# Replacing residues in an antibody Fv against a bacterial HipA-domain protein

The starting design is an antibody Fv modelled against a bacterial HipA N-terminal subdomain 1 domain-containing protein, where it straddles a surface loop and reaches a neighbouring strand and helix.

Target: MSDLGALFEPVWARITAHSGSFFQTDAGRWFTYAVEGAFVLPSHTDLRIPRSDFELAFPLLPVPAAKLNKFVSGPAYVWAILHDARISNGEW

Starting design: VH: EVKLQQSGAELVKPGASVKLSCTASGFSLKYYIIHWVKQRPGQGLEWIGRIYSGDGDTKYDPKFQGKATITVDMYSNIAYLRLTSLTSEDTAVYYCGRTDDMGLLNLWGAGTTVTVSS VL: DIELTQSPSSVPVTLGESVSISCRSSTSLPDNPDGPYLYWFLQRPGQSPQLLIYYASERFSGVSDRFSGSGSGTDFTLRISRVEAGDFGVYYCLQREDGIYTFGSGTKLEIK

In silico complex, binder last:
């Protein structure tokens, strides 16, 4: 596990714990997600967002939603999850 | 401009295989899901399957299991549909399409006609 | 197997009339946060399908407000008001469930 991966582990645990909860994108769209292994599966799509994409965003937080475009799969979902208070836990 | 460019018409013999291409322009396949859809002459649309290019994960309608294989080449930004053991039932137009983050199948290729004749 | 049955299979329509097209699923679609995963497409002669409605009732960007979708559960409707020449073609509903997509049987809108 990389140093970044170790630092991200508590955040991933919170993401996993909120599987099935309602989240909202910056544009106001509600969604849920499932967690399967190291992937987040948003309800609206067939995307499988790897944990590594969340880790890519992690050092940038807090970040505007537009900044994640072209860097991660499902940037609207990655942003929404990481900027939710249940996930951020006040840390960013 | 964002588009999907499909390969040209194919005339093939029964029992052969064919590989159709769908080239993405203006976006990277890596972050998107590509679908394939069949339409026999004068008939409706049939969903074949889809691939998530990011990890190569595929799903197929059970009717196409063993008939169709969907792949991507992320270096060339091309999605493929391979059809095997062709029969007259495989004579159709085959469309590729892309869904966005909201699951909307809102980008389509122009279709490739495959004709299977003896 | 999920089946989407559309009715009617064909309907002749005079320009300026309104028409409703039905899509019935063999299974009840779940209520998702933004609505059921049911979509409507138009395929004009010789063209690829184009998206009209998503999540049963939401119009896709650039689609005329003459098109409206409704329904829940097993029964869904597409309504087209003041039919124009560009509206003729075949209409398909599409359902997504568990990553599997199913097209409806199709409804052909014809000039009367």
């Amino acid at each position: 596990m990389s140093d970044l991966g170790a630092l991200f582990e508590p955040v991933w645990a919170r993401i996993t714990a909120h599987s099935g909860s309602f989240f909202q994108t910056d544009a106001g769209r509600w969604f849920t997600y499932a967690v399967e292994g190291a992937f987040v599966l948003p309800s609206h799509t067939d995307l499988r967002i790897p944990r590594s994409d969340f880790e890519l965003a992690f050092p940038l937080l807090p970040v505007p939603a537009a900044k994640l475009n072209k860097f991660v799969s499902g940037p609207a979902y990655v942003w929404a999850i990481l900027h939710d208070a249940r996930i951020s836990n006040g840390e960013w | 401009e964002v588009k999907l460019q499909q390969s040209g018409a194919e005339l093939v013999k029964p029992g052969a295989s064919v590989k159709l291409s769908c080239t993405a322009s203006g976006f990277s396949l890596k972050y998107y899901i590509i679908h394939w859809v069949k339409q026999r002459p004068g008939q409706g649309l049939e969903w074949i399957g889809r691939i998530y290019s990011g990890d190569g994960d595929t799903k197929y309608d059970p009717k196409f299991q063993g008939k169709a294989t969907i792949t991507v080449d992320m270096y060339s930004n091309i999605a493929y549909l391979r059809l095997t053991s062709l029969t007259s039932e495989d004579t159709a137009v085959y469309y590729c399409g892309r869904t966005d983050d909201m699951g909307l199948l809102n980008l389509w290729g122009a279709g490739t006609t495959v004709t299977v004749s003896s | 197997d999920i089946e989407l049955t559309q009715s009617p299979s064909s309907v002749p329509v005079t320009l300026g009339e309104s028409v409703s097209i039905s899509c019935r699923s063999s299974t009840s679609l779940p209520d998702n946060p933004d609505g059921p995963y049911l979509y409507w497409f138009l395929q004009r002669p010789g063209q690829s399908p184009q998206l009209l409605i998503y999540y049963a009732s939401e119009r896709f960007s650039g689609v005329s407000d003459r098109f409206s979708g409704s329904g829940s559960g097993t029964d869904f409707t597409l309504r087209i008001s003041r039919v124009e020449a560009g509206d003729f073609g075949v209409y398909y509903c599409l359902q997504r469930e568990d990553g599997i997509y199913t097209f409806g049987s199709g409804t052909k809108l014809e000039i009367k």

Numbering runs sequentially along each chain, and binder residues are labelled heavy or light. Target Asp46 forms salt bridges with heavy Arg50 and light Arg96. On one side, heavy Asp55 pairs with target Arg48; on the other, light Asp34 and light Glu58 pair with target Arg29. All structures here are predictions, and every binding outcome is inferred from them rather than measured. Each mutant is compared with the incumbent, the best design so far.

## Light Asp34Gln

What happens when light Asp34 becomes glutamine? Predicted binding is far worse. The aspartate, in CDR-L1, pairs with target Arg29 and hydrogen-bonds to target His44. Glutamine is longer and neutral, but the mutant has no reliable pose to show which difference matters.

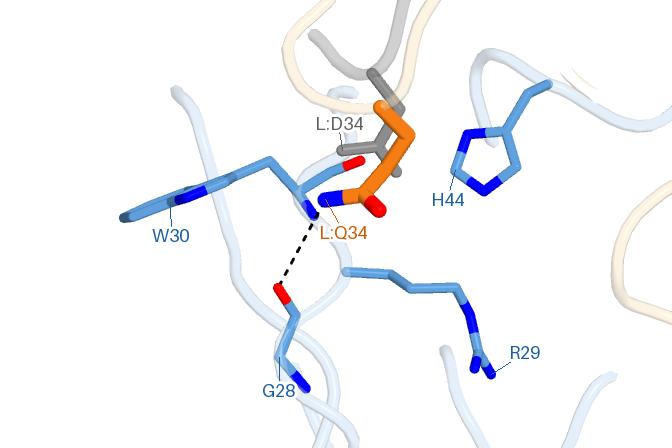
Light Asp34Gln near target Arg29, Trp30 and His44, with the old side chain gray, the new one orange and target residues blue. Dashes in these pictures mark polar contacts in a single prediction; the text follows the consensus of the predictions, so the two can differ.

## Light Asp34Gly

How does glycine fare there? It too is predicted to bind far worse, and its placement is uncertain. Glycine removes the side chain and adds backbone freedom, which may unsettle the loop.

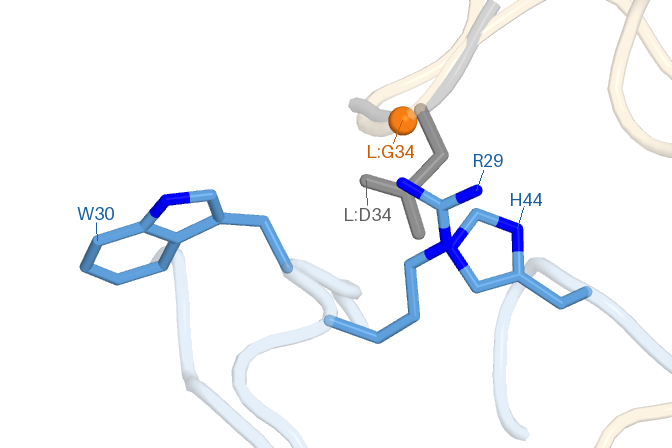
Light Asp34Gly near target Arg29, Trp30 and His44.

## Heavy Asp100Arg and Asp101Leu

What if these CDR-H3 aspartates become arginine and leucine? Modelled binding is much worse, with no dependable pose. Heavy Asp100 only grazes target Thr45, while heavy Asp101 hydrogen-bonds through its backbone to target Tyr77. Added bulk or the charge shift may disturb the loop, but neither replacement can be blamed alone.

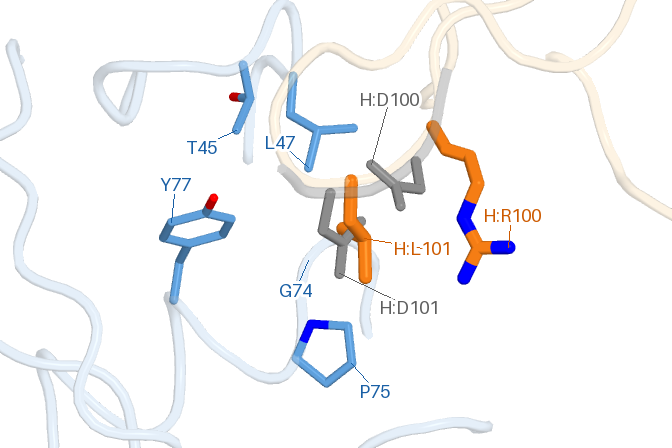
Heavy Asp100Arg and Asp101Leu near target Thr45, Leu47 and Tyr77.

## Heavy Asp55Arg and light Tyr37Asp

What comes of combining heavy Asp55Arg with light Tyr37Asp? The mutant is predicted to bind far worse and cannot be placed reliably. One replacement puts a positive charge where an acid paired with target Arg48; the other removes a ring lying against target Ser43 and His44. Either could be costly.

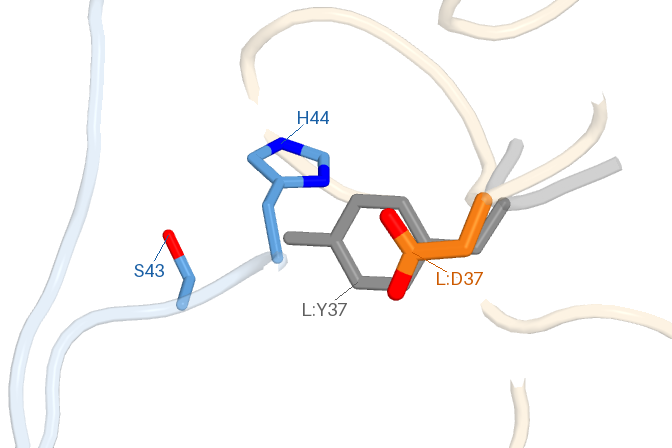
Light Tyr37Asp near target Ser43 and His44.

## Heavy Tyr52Phe

What does removing the hydroxyl of heavy Tyr52 do? The mutant is predicted to bind better and becomes the incumbent. Phenylalanine keeps the packing against target Leu47 and Arg48 but gives up a hydrogen bond to target Ser73, suggesting that the ring is the useful part. Elsewhere, light Asp34 eases away from target His44.

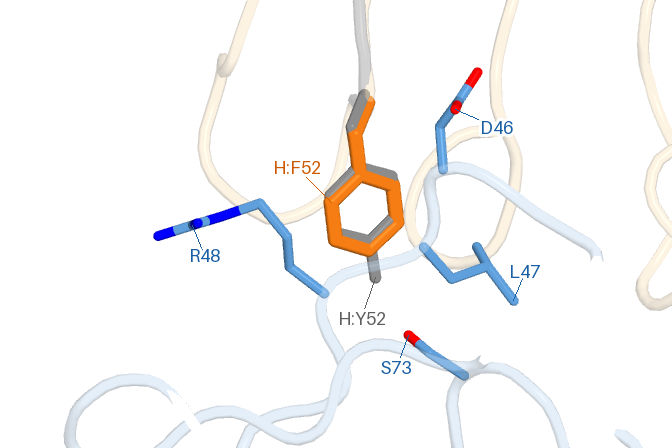
Heavy Tyr52Phe near target Leu47, Arg48 and Ser73.

## Light Asp34Thr

Does threonine at light 34 make a difference? Predicted binding is about the same, so the incumbent stays. Its aspartate now only brushes the target, whereas threonine rests against target Phe22 and Phe31 and makes a backbone hydrogen bond to His44. Heavy Met102 loses its packing against target Arg29, perhaps offsetting those gains.

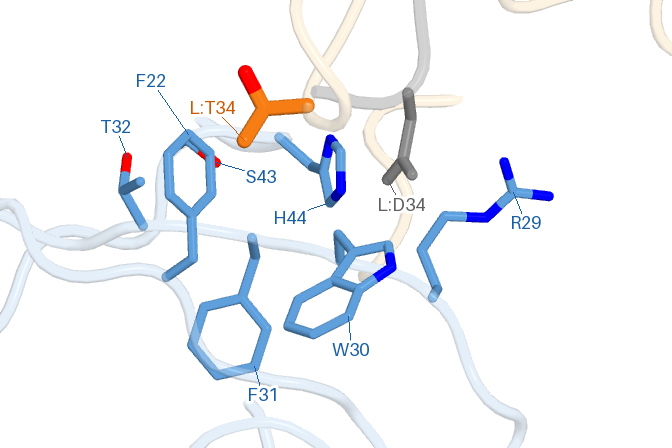
Light Asp34Thr near target Phe22, Phe31 and His44.

## Heavy Thr99Ser and light Pro33Arg

How do heavy Thr99Ser and light Pro33Arg do together? Binding is predicted to be better, and both are carried forward. Neither residue at heavy 99 steadily touches the target, and light Arg33 lies against target Phe22 and Trp30 as proline did. The gains appear elsewhere, including hydrogen bonds from the heavy Asp100 backbone to target Thr45 and from light Tyr37 to target His44. The loops may have shifted, though this pair cannot show which replacement is responsible.

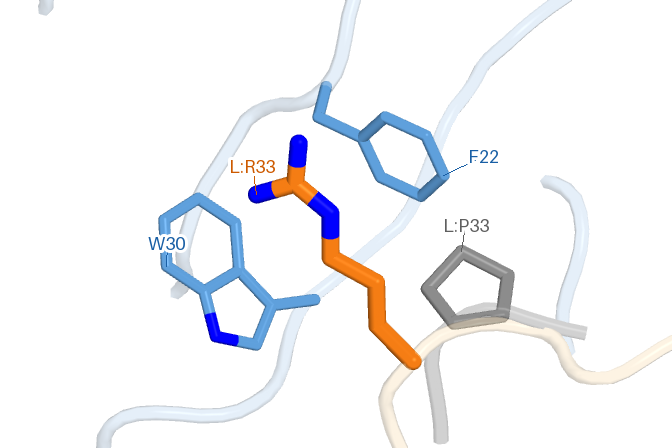
Light Pro33Arg near target Phe22 and Trp30.

## Light Arg33Pro

What if light Arg33 reverts to proline? Predicted binding hardly changes, and arginine stays. Proline keeps the contacts with target Phe22 and Trp30 and adds Phe31, while heavy Asp100 loses its bond to target Thr45. Since heavy Ser99 remains, it probably accounts for the preceding gain, by some indirect route.

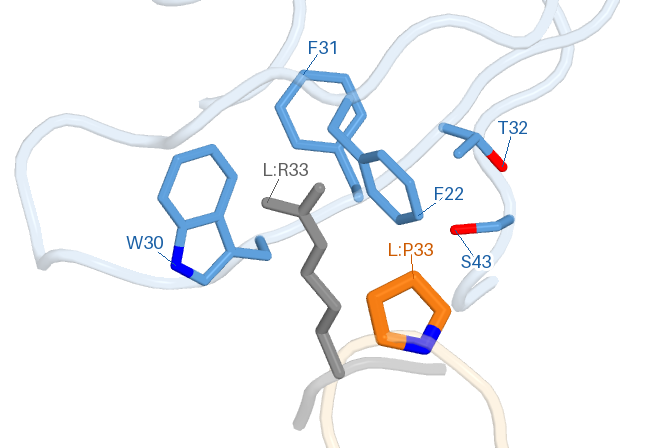
Light Arg33Pro near target Phe22, Trp30 and Phe31.

## Heavy Gly103Ser and light Tyr54Asp

What follows from heavy Gly103Ser with light Tyr54Asp? The pair is predicted to bind about as well and is not kept. The hydrogen bond from light Tyr54 to target Arg29 disappears, and neither new residue holds a steady contact. Added packing by heavy Tyr31 against target Lys70 and Phe71 may compensate.

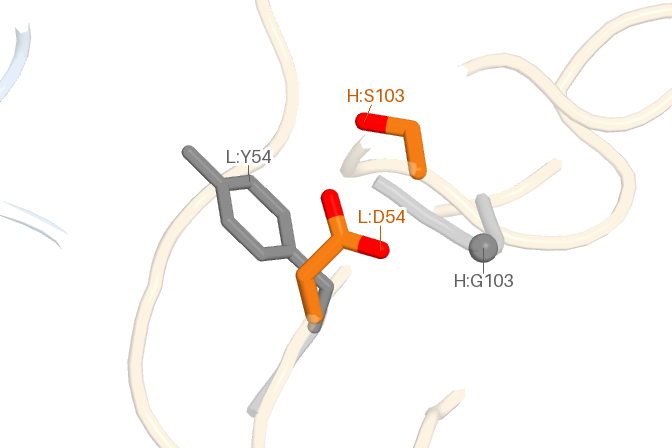
Heavy Gly103Ser and light Tyr54Asp, with the old binder laid onto the new pose and no target residue near enough to draw.

## Heavy Asp57Glu and light Arg96Ile

How does the design respond to heavy Asp57Glu with light Arg96Ile? It is predicted to bind far worse, with no trustworthy pose. Light Arg96 pairs with target Asp46 and hydrogen-bonds to the target backbone at Ser43 and Thr45, which an isoleucine side chain cannot do. That seems the likelier cause, although lengthening heavy Asp57 beside target Arg48 may contribute.

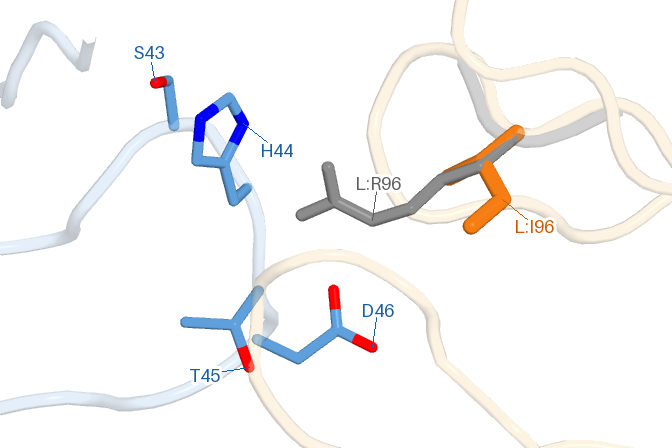
Light Arg96Ile, laid onto the earlier design's pose, near target Ser43, Thr45 and Asp46.

## Light Asn32Asp

What does an acid do at light 32? Modelled binding gets worse. Both asparagine and aspartate merely skim target Phe22, so direct contacts do not explain it. The charge may shift the fit, since heavy Met102 and light Asp34 both lose their packing against target Arg29.

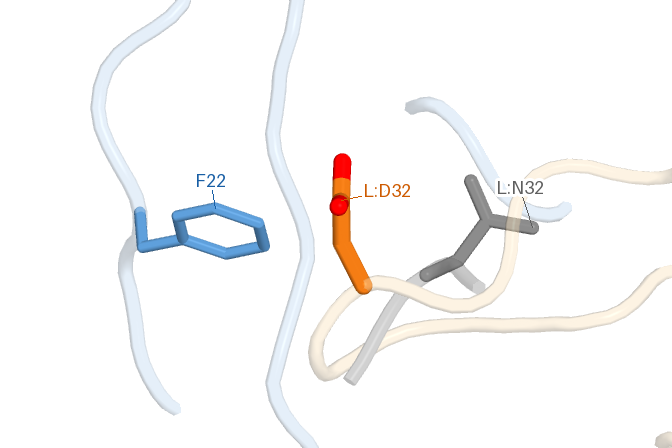
Light Asn32Asp near target Phe22.

## Light Asp34Thr, with heavy Ser99 and light Arg33

How does light Asp34Thr fare in the present incumbent? This time it is predicted to bind better, and it is kept. Aspartate lay against target Arg29 and Trp30; threonine meets the target's aromatic patch of Phe22, Trp30 and Phe31, which plausibly suits a small, uncharged side chain with a methyl group. Light Tyr55 also gains contacts with target Arg29 and His44. The same replacement was neutral earlier, so its value appears to depend on the surrounding sequence.

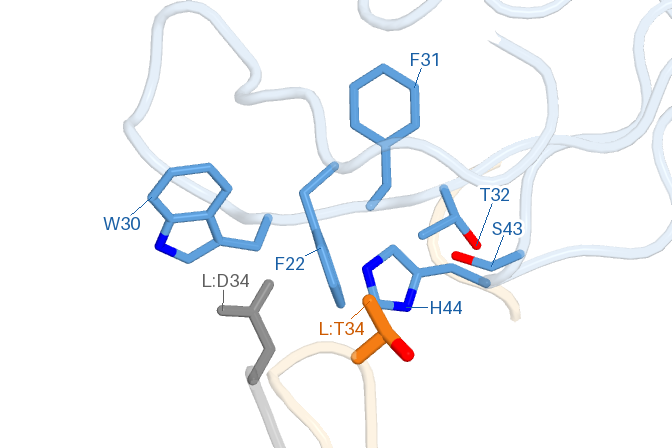
Light Asp34Thr near target Phe22, Trp30 and Phe31, with the old binder laid onto the new pose.

## Heavy Met102Asp

What if heavy Met102 becomes aspartate? The prediction is for worse binding. Methionine lies against target Arg29, whereas the shorter aspartate hardly reaches it and forms no salt bridge. Packing along this arginine seems more useful here than a nearby opposite charge.

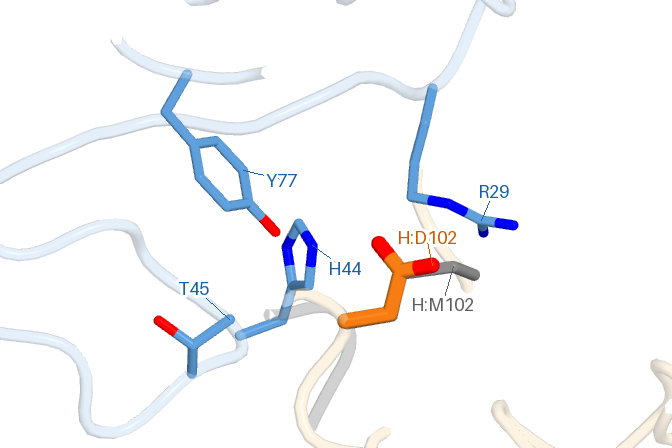
Heavy Met102Asp near target Arg29, His44, Thr45 and Tyr77.

## Heavy Asp55Gly and light Gly35Phe

What is the effect of heavy Asp55Gly with light Gly35Phe? This mutant is expected to bind far worse. The salt bridge from heavy 55 to target Arg48 gives way to a backbone hydrogen bond. Light Phe35 presses against target His44, and light Glu58 loses its pairing with target Arg29. The lost salt bridges may explain the drop, but the replacements cannot be separated.

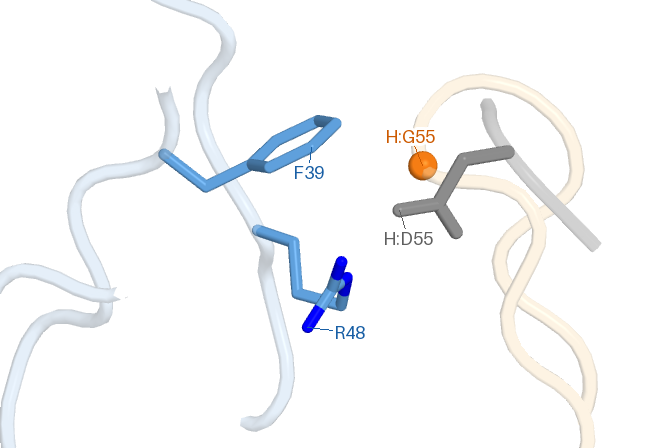
Heavy Asp55Gly near target Phe39 and Arg48.

## Light Tyr37Phe

What does removing the hydroxyl of light Tyr37 do? Predicted binding stays roughly level, and tyrosine is retained. Phenylalanine loses the hydrogen bonds to target Ser43 and His44 but still rests against both, while heavy Asp57 gains a salt bridge to target Arg48. The hydroxyl appears dispensable.

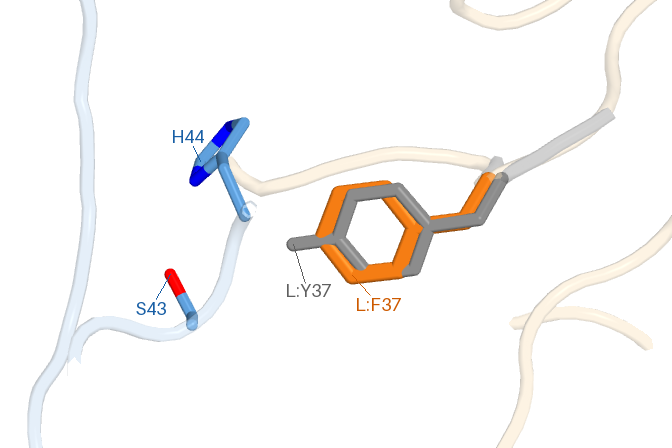
Light Tyr37Phe near target Ser43 and His44.

## Light Arg33Phe

How does phenylalanine do at light 33? It is predicted to bind worse. Like arginine, it lies against target Phe22 and Trp30, so the contacts leave the loss unexplained.

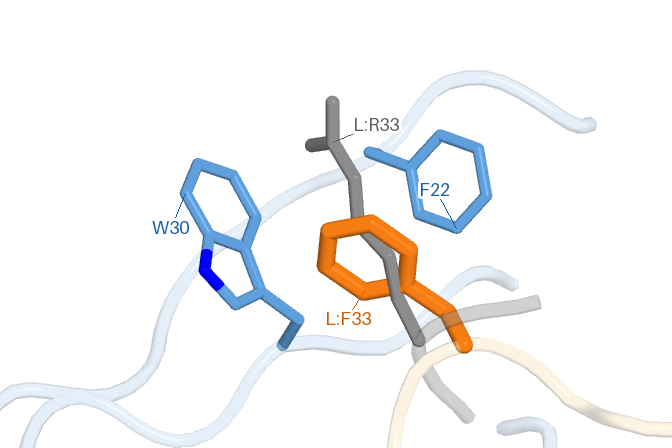
Light Arg33Phe near target Phe22 and Trp30.

## The final design and what the target wants

The overall best carries heavy Tyr52Phe and Thr99Ser with light Pro33Arg and Asp34Thr. It is predicted to bind far better than the start, with a confidently modelled interface.

Final design: VH: EVKLQQSGAELVKPGASVKLSCTASGFSLKYYIIHWVKQRPGQGLEWIGRIFSGDGDTKYDPKFQGKATITVDMYSNIAYLRLTSLTSEDTAVYYCGRSDDMGLLNLWGAGTTVTVSS VL: DIELTQSPSSVPVTLGESVSISCRSSTSLPDNRTGPYLYWFLQRPGQSPQLLIYYASERFSGVSDRFSGSGSGTDFTLRISRVEAGDFGVYYCLQREDGIYTFGSGTKLEIK

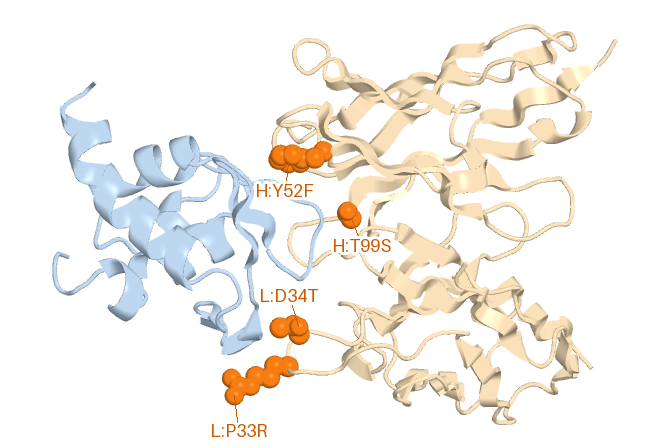
The final complex, with the target pale blue, the binder pale orange and side chains that differ from the start as orange spheres.

The predictions favor a binder that surrounds the target loop from Ser43 to Arg48 with matching charges and rings. Heavy Arg50 and light Arg96 pair with target Asp46, and heavy Asp55 with target Arg48. Rings at heavy 52 and light 37 cover the loop's ends, and neither appears to need a hydroxyl.

Beside that loop, they favor threonine at light 34 against the aromatic patch, given heavy Ser99 and light Arg33, and methionine at heavy 102 along target Arg29, which also pairs with light Glu58. Serine at heavy 99 seems to help indirectly.

They disfavor glutamine or glycine at light 34, aspartate at light 32 or heavy 102, and phenylalanine at light 33. Replacing heavy Asp55, light Arg96 or heavy Asp100 and Asp101 also looks risky, though that evidence comes only from paired replacements.